# Editing a helical minibinder against a nucleotidyl transferase domain

The starting design was a 74-residue minibinder that laid its second and third helices against a polymerase nucleotidyl transferase domain-containing protein. All structures and binding outcomes here were computed, and none was measured in an experiment.

Target sequence: MDQKLNTEKVTSELINYIVEKIVREIQPEKIVLFGSYARGDFSQDSDLDMFIIKDSKESSRMMRRKVDGLLWGRRFPMDIIVRKPAEVEWNFRARNPFYPYHIFKDGKVLYEKE

Starting binder: MSLLERLFNVKSKEEAIRILEENSREIFDEIAKLIEEAIAKGDKKRLERLYRIANRKEEIAWDIIEEIERRHSQ

Predicted complex (target, then binder):
């Protein structure tokens, strides 16, 4: 059991730890913090919102489950989104406003692979 | 031809992706207009709801694509 996750208090140190764990285990292309934590207007009930770009042969749904499992034992709510680069491109072509506004305009890049 | 008829007749995942891209643009453009209105009014509650709707619409599109892929892979 990962004792660092066994807390209700979401601090910048905890977020950094989560990012490092995901990077180590999943090797994603990019991690973006979005939503209220990225804007700085979060409350006690706010989800910690993370958007992860990972080019994988596994489906994005399976990759989300994998990330969720890595964070087993956490006591704070998260909204975890995993997408392949091609799926991100599709959403821009389809003009999904979630992407330019919520993810990329308001979001903060926490990790990007070189 | 209806969306369902188009999706029923696709020969590939790539064709389904393109059809759903075209179909989704209309819906996303309308959601984007509502998002701009919510931003202009400072209506944060409505804005968050609209973001959830946009994300849910994307998830449905990919669920459809995955089902079409399963149909073709047996």
């Amino acid at each position: 059991m990962d004792q660092k996750l066994n807390t209700e208090k979401v601090t910048s140190e905890l977020i950094n730890y989560i990012v490092e764990k995901i990077v180590r285990e999943i090797q994603p292309e990019k991690i973006v913090l979005f939503g209220s934590y990225a804007r700085g207007d979060f409350s006690q009930d706010s989800d910690l919102d993370m958007f992860i770009i990972k080019d994988s042969k596994e489906s994005s749904r399976m990759m989300r489950r994998k990330v969720d499992g890595l964070l087993w034992g956490r006591r704070f709510p998260m909204d975890i989104i995993v997408r392949k680069p091609a799926e991100v491109e599709w959403n821009f072509r389809a003009r999904n406003p979630f992407y330019p506004y919520h993810i990329f305009k308001d979001g903060k890049v926490l990790y990007e692979k070189e | 031809m209806s969306l369902l008829e188009r999706l029923f007749n696709v020969k590939s995942k790539e064709e389904a992706i393109r059809i759903l891209e075209e179909n989704s643009r209309e819906i996303f453009d309308e959601i984007a207009k509502l998002i701009e209105e919510a931003i202009a009014k400072g209506d944060k509650k409505r804005l968050e709801r609209l973001y959830r709707i946009a994300n849910r619409k994307e998830e449905i599109a990919w669920d459809i694509i995955e089902e079409i892929e399963r149909r073709h892979s047996q």

Binder helix 2 followed the target from W90, past R93 and A94, and around the R95–N96 loop to P97. Helix 3 met the target's aromatic stretch at F98, Y99, Y101 and H102, and formed salt bridges with its R39, D41, R61 and R83. Each trial edited the best design so far, called the parent sequence.

## The charged rim and the W90 face

Trial 1 was R25I+E48L+D63Y. Binder R25 had hydrogen-bonded to the backbone of target R93, while E48 and D63 paired with target R39 and R61. As I read the prediction, this was a large loss for binding. No reliable bound arrangement emerged, so the contacts could not say which edit was responsible.

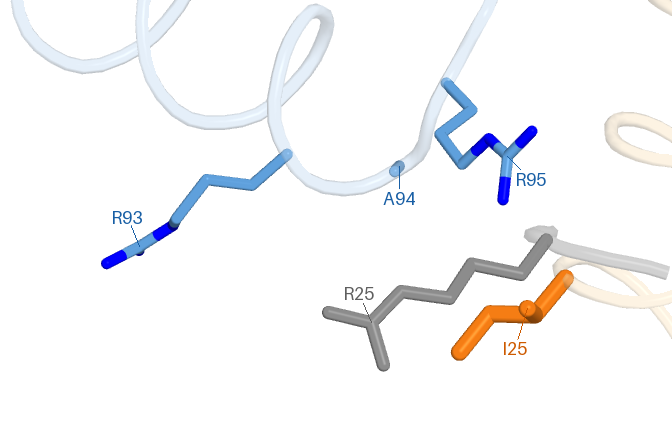
R25I beside target R93, A94 and R95, with the old side chain gray, the new one orange and the target's residues blue. Here and below, any dashes link polar atoms that lie close in one sampled model; the text counts only contacts that most of the models share.

Trial 2 made E21M+A54T+N55G. Binder E21 had lain against target W90, R93 and A94, forming a salt bridge with R93, while A54 and N55 rested on target P97 and F98 respectively. These edits greatly weakened predicted binding. The binder could not be placed with confidence. Branched threonine may have crowded the proline, or glycine may have loosened the helix.

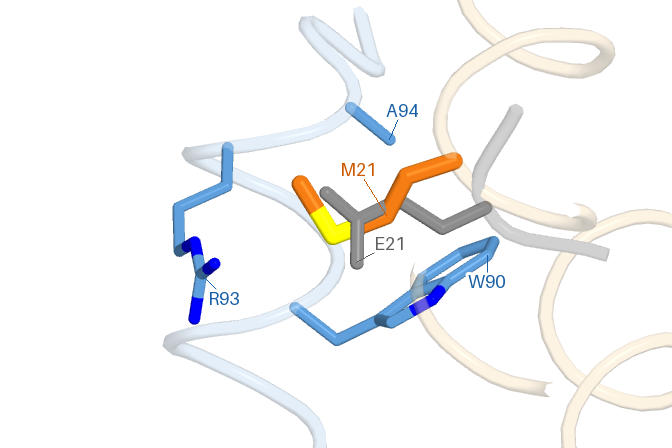
E21M near target W90, R93 and A94.

Trial 3 paired E36Y+W62Q. Binder E36 had grazed target Y101, and W62 had leaned on target E87 and W90. Under these edits, computed affinity held about steady. Y36 packed against and hydrogen-bonded to target Y101, Q62 only brushed target E87, and binder E66 lost its salt bridge to target R61. The changes may have cancelled, or each may have mattered little.

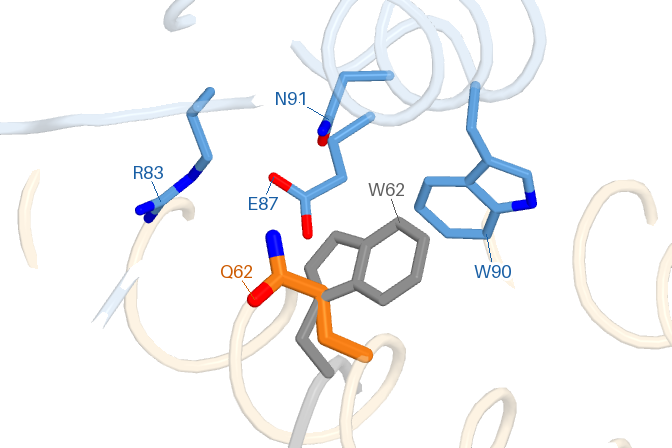
W62Q with target R83, E87, W90 and N91.

Trial 4 introduced E21W+A54V+E58Y. Binder E21 had sat by target W90, R93 and A94, and A54 on target P97. E58 had paired with target R83 and hydrogen-bonded to its N91 and Y99. With these edits in place, the modelled binder fell far short of the parent sequence. It found no dependable placement, plausibly because the larger side chains overfilled the interface.

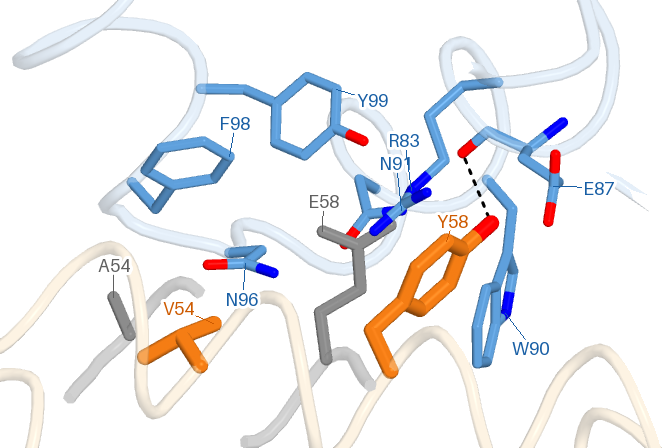
E58Y and A54V among target R83, N91, N96, F98 and Y99.

## The loop from A94 to P97

Trial 5 tried L20M+F28Y. Binder L20 had just reached target W90, while F28 covered that tryptophan and the target's A94 through P97. The edited sequence was predicted to bind about as tightly as before. M20 stayed marginal, and Y28 kept the loop contacts, trading target W90 for a hydrogen bond to N96. A similar ring apparently did a similar job.

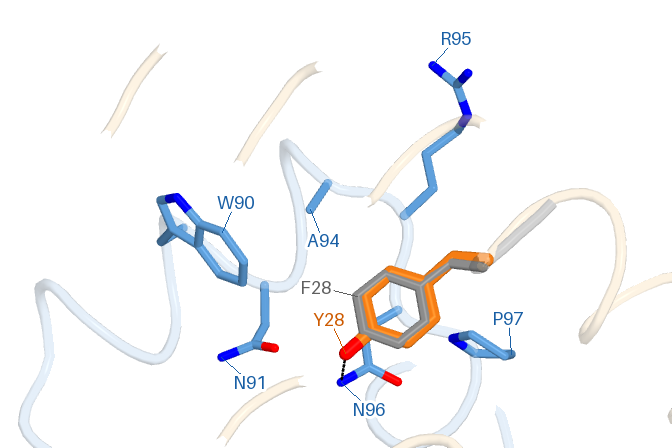
F28Y beside target W90 and A94 through P97.

Trial 6 applied R25Q+K44Q, still to the starting design. Binder R25 had bonded to the target's R93 backbone and lain against its A94 and positively charged R95. K44 had paired with target D41. I read the computed result as a gain for binding, and this became the parent sequence.

Q25 preserved the backbone bond and the packing, while Q44 made no lasting contact. Glutamine probably kept arginine's useful hydrogen bonding without repelling target R95, though the edits were not tested separately.

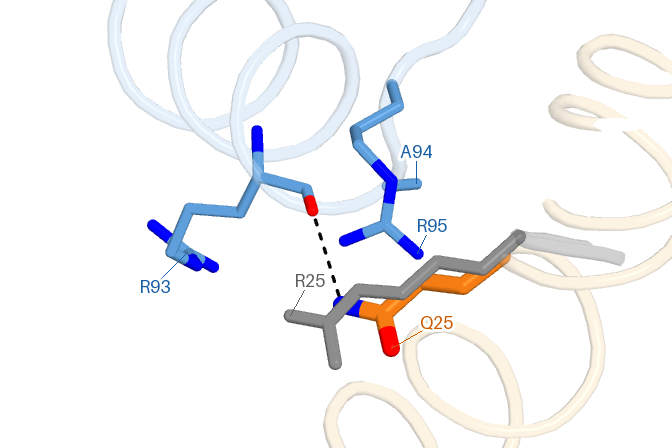
R25Q next to target R93, A94 and R95.

Trial 7 was F28M+E36F. Binder F28 had spanned target W90 and the loop, and in this parent sequence E36 hydrogen-bonded to target Y101. The pair sharply weakened predicted binding. M28 no longer reached target W90 or A94, and F36 only skimmed target Y101, which also lost its packing with binder I35 and Y51. Thinner contact at both sites likely outweighed new polar contacts from helix 3.

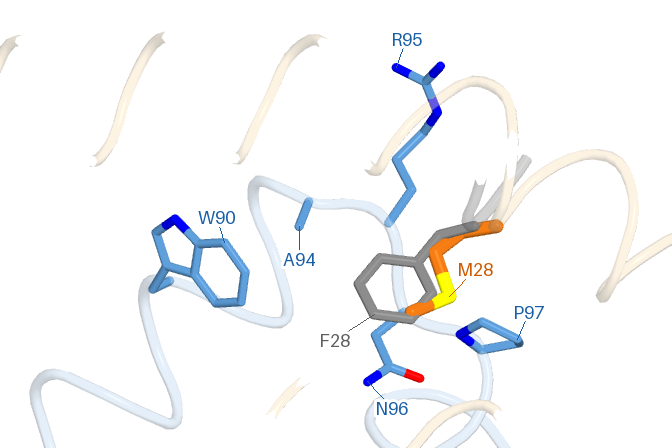
F28M with target W90 and A94 through P97.

Trial 8 combined L20F+E58V. Binder L20 had been at the edge of target W90, and E58 had made polar contacts with target R83, N91 and Y99. Under these edits, expected affinity dropped steeply. There was no trustworthy bound structure to explain why. Valine's branching may have fitted poorly in the helix, or phenylalanine may have been too bulky.

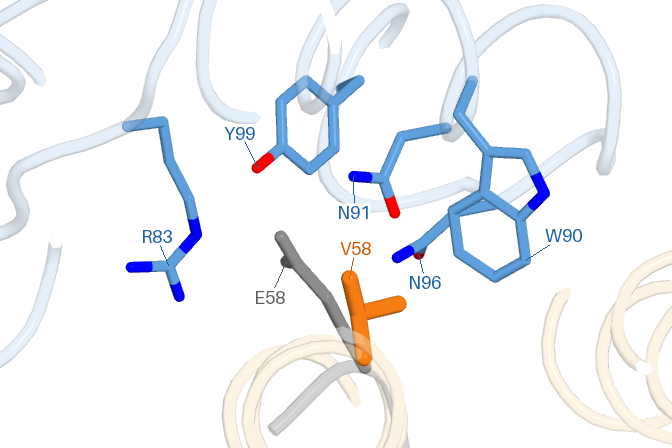
E58V near target R83, N91 and Y99.

Trial 9 made D29Y+I35W. Binder D29 had formed a salt bridge with target R95, and I35 had rested on target P97 and Y101. With these edits, the binder was predicted to underperform the parent sequence by a wide margin. Y29 found no steady partner, and W35 left target P97 for F98 while keeping Y101. Binder Q25 also came off target R95, and E36 off target Y101. Losing the charge pair while adding bulk may have displaced helix 2.

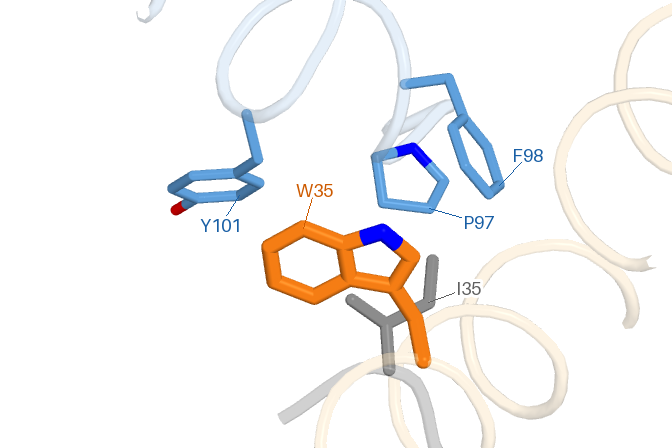
I35W beside target P97, F98 and Y101.

Trial 10 brought E21L+F28N+E58G. Binder E21 had contacted target W90, R93 and A94, F28 had covered target W90 and the loop, and E58 had engaged target R83, N91 and Y99. The resulting sequence bound more tightly in the prediction and became the parent sequence, with R25Q+K44Q retained.

L21 kept the old packing without the salt bridge. N28 hydrogen-bonded to the target's A94 backbone while still lying against its R95, N96 and P97, and G58 made only glancing contact. Binder L20 settled onto target W90, E59 packed against target R83, and A54 gained a backbone hydrogen bond to target N96, although I17 lost its own to target W90. Smaller residues at 28 and 58 may have let the helices seat more closely, but no single edit can take the credit.

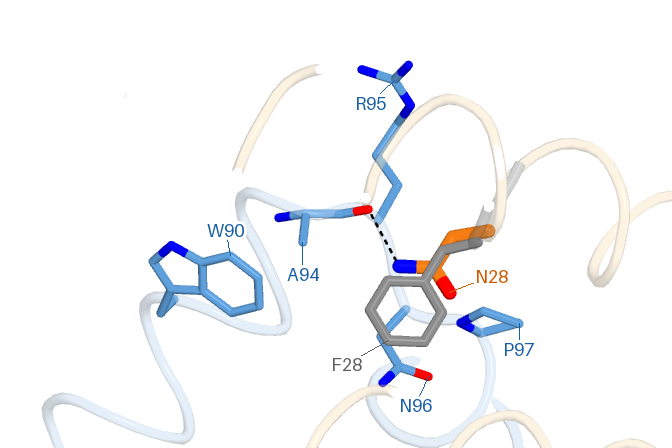
F28N alongside target W90 and A94 through P97.

## The aromatic stretch and the P97 contact

Trial 11 tested Y51H+E59W. Binder Y51 had nestled against target F98, Y101 and H102, and E59 had paired with target R83. To my eye, the prediction showed a large loss for binding. H51 lost target F98, W59 only brushed target R83 and E87, and binder D63 parted from target R61. The smaller ring and the missing negative charge could both have contributed.

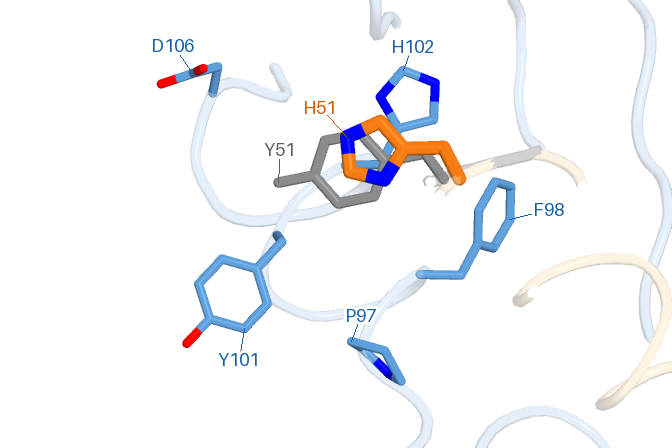
Y51H facing target F98, Y101 and H102.

Trial 12 was L20I+Q25D+A54M. Binder L20 had touched target W90, Q25 had bonded to the target's R93 backbone, and A54 had sat against target N96 and P97. The combination severely weakened modelled binding.

I20 lost its contact, and D25 exchanged the backbone bond for a salt bridge with target R95. M54 kept its contacts and added packing on target N96, but binder I31 left target P97 and L21 left target R93. Aspartate cannot donate a hydrogen bond as glutamine does, and methionine may have wedged the surfaces apart.

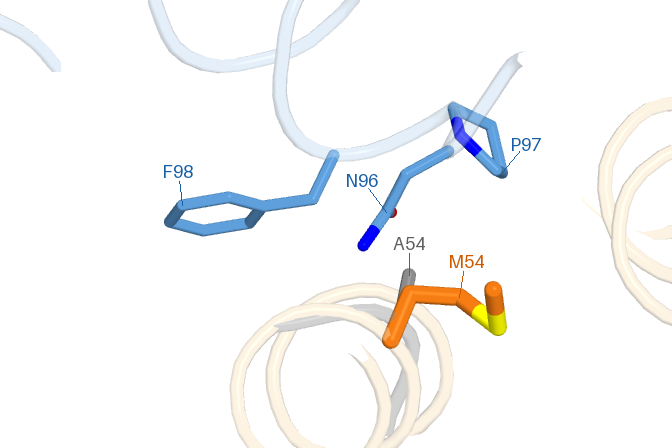
A54M against target N96, P97 and F98.

## The E87 edge and the neighboring loop

Trial 13 paired W62L+E69K. Binder W62 had covered target A86, E87 and W90, while E69 had no regular partner on the target. Under these edits, predicted affinity stayed roughly level. L62 lay against target R83 and E87, and K69 remained free. Target R83 lost its hydrogen bond with binder N55 and its packing with E59. The large ring at 62 seemed dispensable.

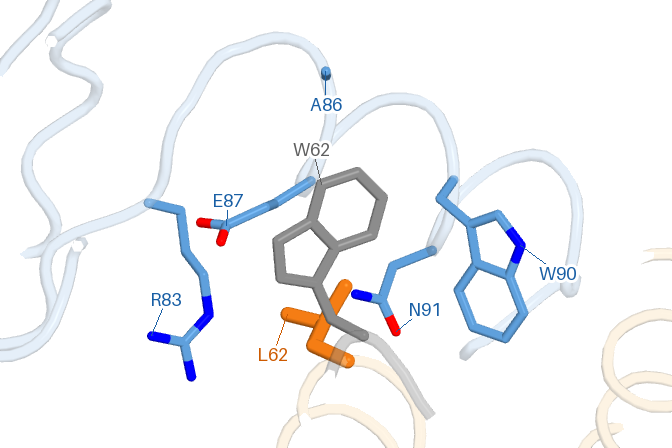
W62L among target R83, A86, E87 and W90.

Trial 14 made S24E+N28V. Binder S24 had grazed target W90 and A94, and N28 had bonded to the target's A94 backbone while lying along the loop. With this pair in place, the modelled binder did far worse than the parent sequence. E24 made no stable contact, V28 retained only target R95, and binder Q25 lost its hold too. Valine's side chain cannot hydrogen-bond, which may have helped release the loop, though the glutamate could share the blame.

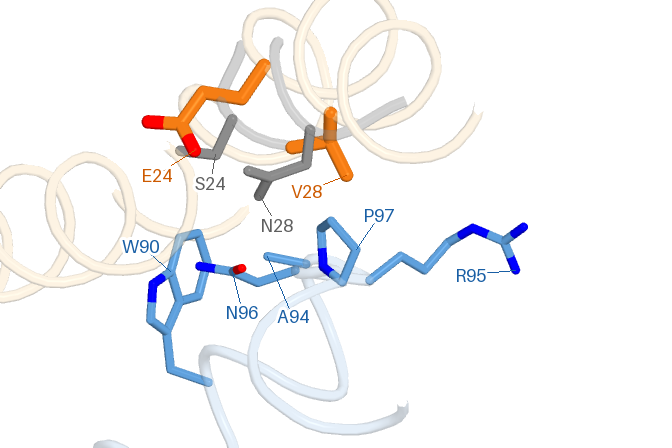
N28V and S24E near target W90 and A94 through P97.

Trial 15 combined I31L+Q44R+W62L. Binder I31 had rested on target P97, Q44 had been unengaged, and W62 had covered target A86, E87 and W90. This sequence was expected to bind with much the same tightness. L31 eased away from target P97, and L62 again met target R83 and E87. R44 paired with target D41 but also approached target R39, so attraction and repulsion may have offset each other.

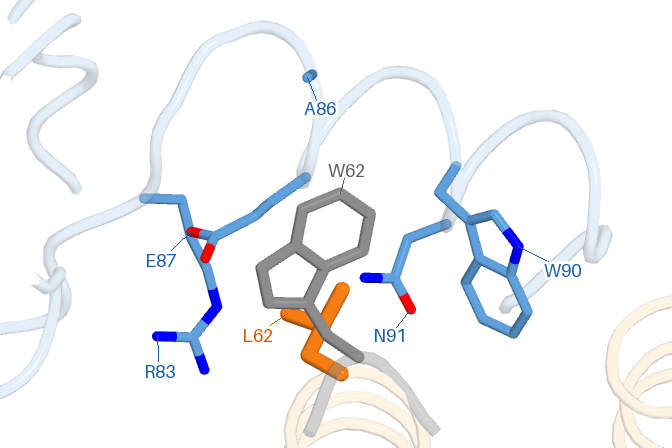
W62L with target R83, E87, W90 and N91.

Trial 16 introduced N28G+A61I+W62V. Binder N28 had held the target's A94 backbone, A61 had skimmed target W90, and W62 had leaned on target A86, E87 and W90. I take the computed outcome as a loss for binding.

G28 and I61 made only faint contacts, V62 kept just target E87, and binder L20 slipped off target W90. Reduced packing was the likely cost, perhaps softened by new hydrogen bonds from binder Q25 and K57 to target R95 and the A94 backbone.

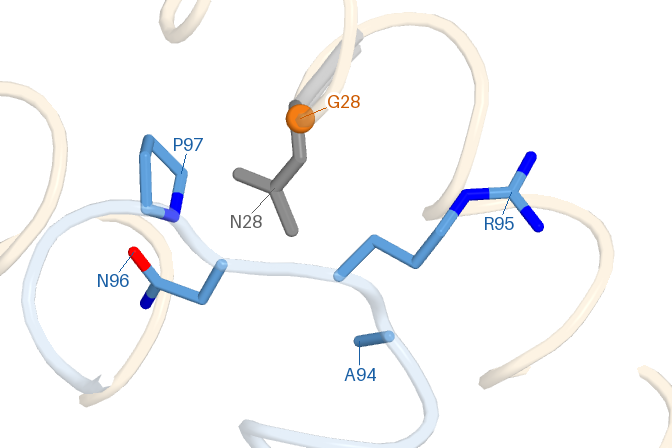
N28G beside target A94, R95, N96 and P97.

## Along helix 3, from rim to center

Trial 17 was E48V+D63N+E66Q. In this parent sequence, binder E48 had no lasting contact, D63 paired with target R61, and E66 just reached target K84. The edits had essentially no effect on predicted binding. None of the new residues engaged the target steadily. The lost salt bridge probably contributed little, as is common for charge pairs exposed to water.

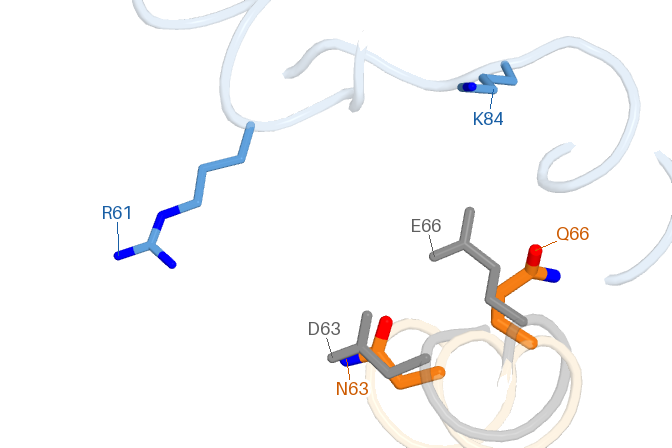
D63N and E66Q near target R61 and K84.

Trial 18 tried N28I+Y51F+A61Y. Binder N28 had bonded to the target's A94 backbone, Y51 had met target F98, Y101 and H102, and A61 had brushed target W90. Under these edits, computed affinity fell a long way.

F51 kept the aromatic contacts and Y61 lay against target W90, but I28 touched only target A94. Binder Q25 lost its backbone bond and I31 left target P97. The resemblance to the valine trial suggests that branching at 28 disturbed the fit to the loop, although the other edits cannot be cleared.

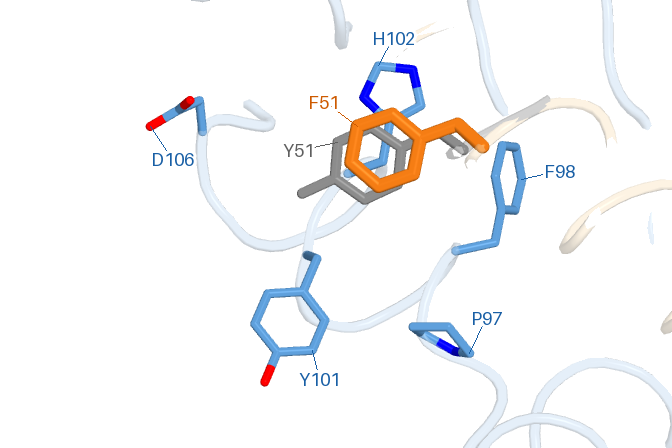
Y51F with target F98, Y101 and H102.

## What this target wants from a binder

The best design came from trial 10 and carried E21L+R25Q+F28N+K44Q+E58G. It was predicted to bind far better than the start, with a confidently modelled interface.

Final binder: MSLLERLFNVKSKEEAIRILLENSQEINDEIAKLIEEAIAKGDQKRLERLYRIANRKGEIAWDIIEEIERRHSQ

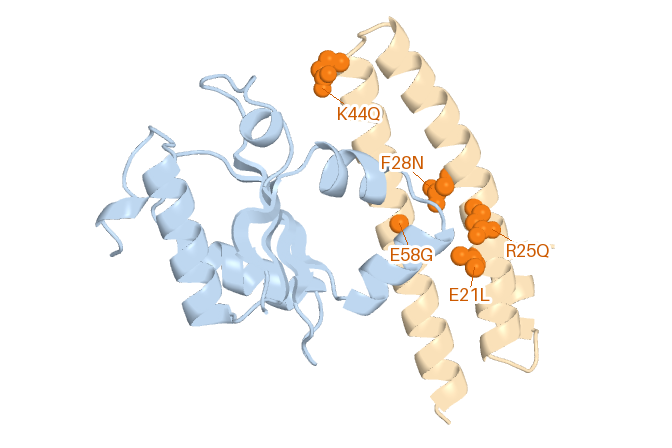
The whole final complex, with the target pale blue, the binder pale orange and the side chains that differ from the start as orange spheres.

The predictions favor a close fit to the target from W90 through P97. On binder helix 2, that means neutral amides at 25 and 28 to hydrogen-bond with the target's R93 and A94 backbone, leucines at 20 and 21 against its W90, and an acid at 29 facing its R95. Aromatic rings also served at 28 in the earlier designs. Binder I31, A32, I35 and A54 surround target P97 with small or medium nonpolar side chains.

On helix 3, the favored design has tyrosine at 51 against the target's aromatic stretch, asparagine at 55 and glutamate at 59 beside target R83, and minimal bulk at 54 and 58. Binder positions 44, 48, 62, 63, 66 and 69 look more forgiving, since each could change without a predicted loss.

The predictions argue against enlarging binder A54, putting valine or isoleucine at 28, placing valine or tyrosine at 58, removing the hydrogen-bond donor at 25, or replacing the acids at 29 and 59 with aromatics. Every trial changed several residues, so these preferences remain inferences. Together they favor snug packing and hydrogen bonds to the target's backbone over extra salt bridges at the rim.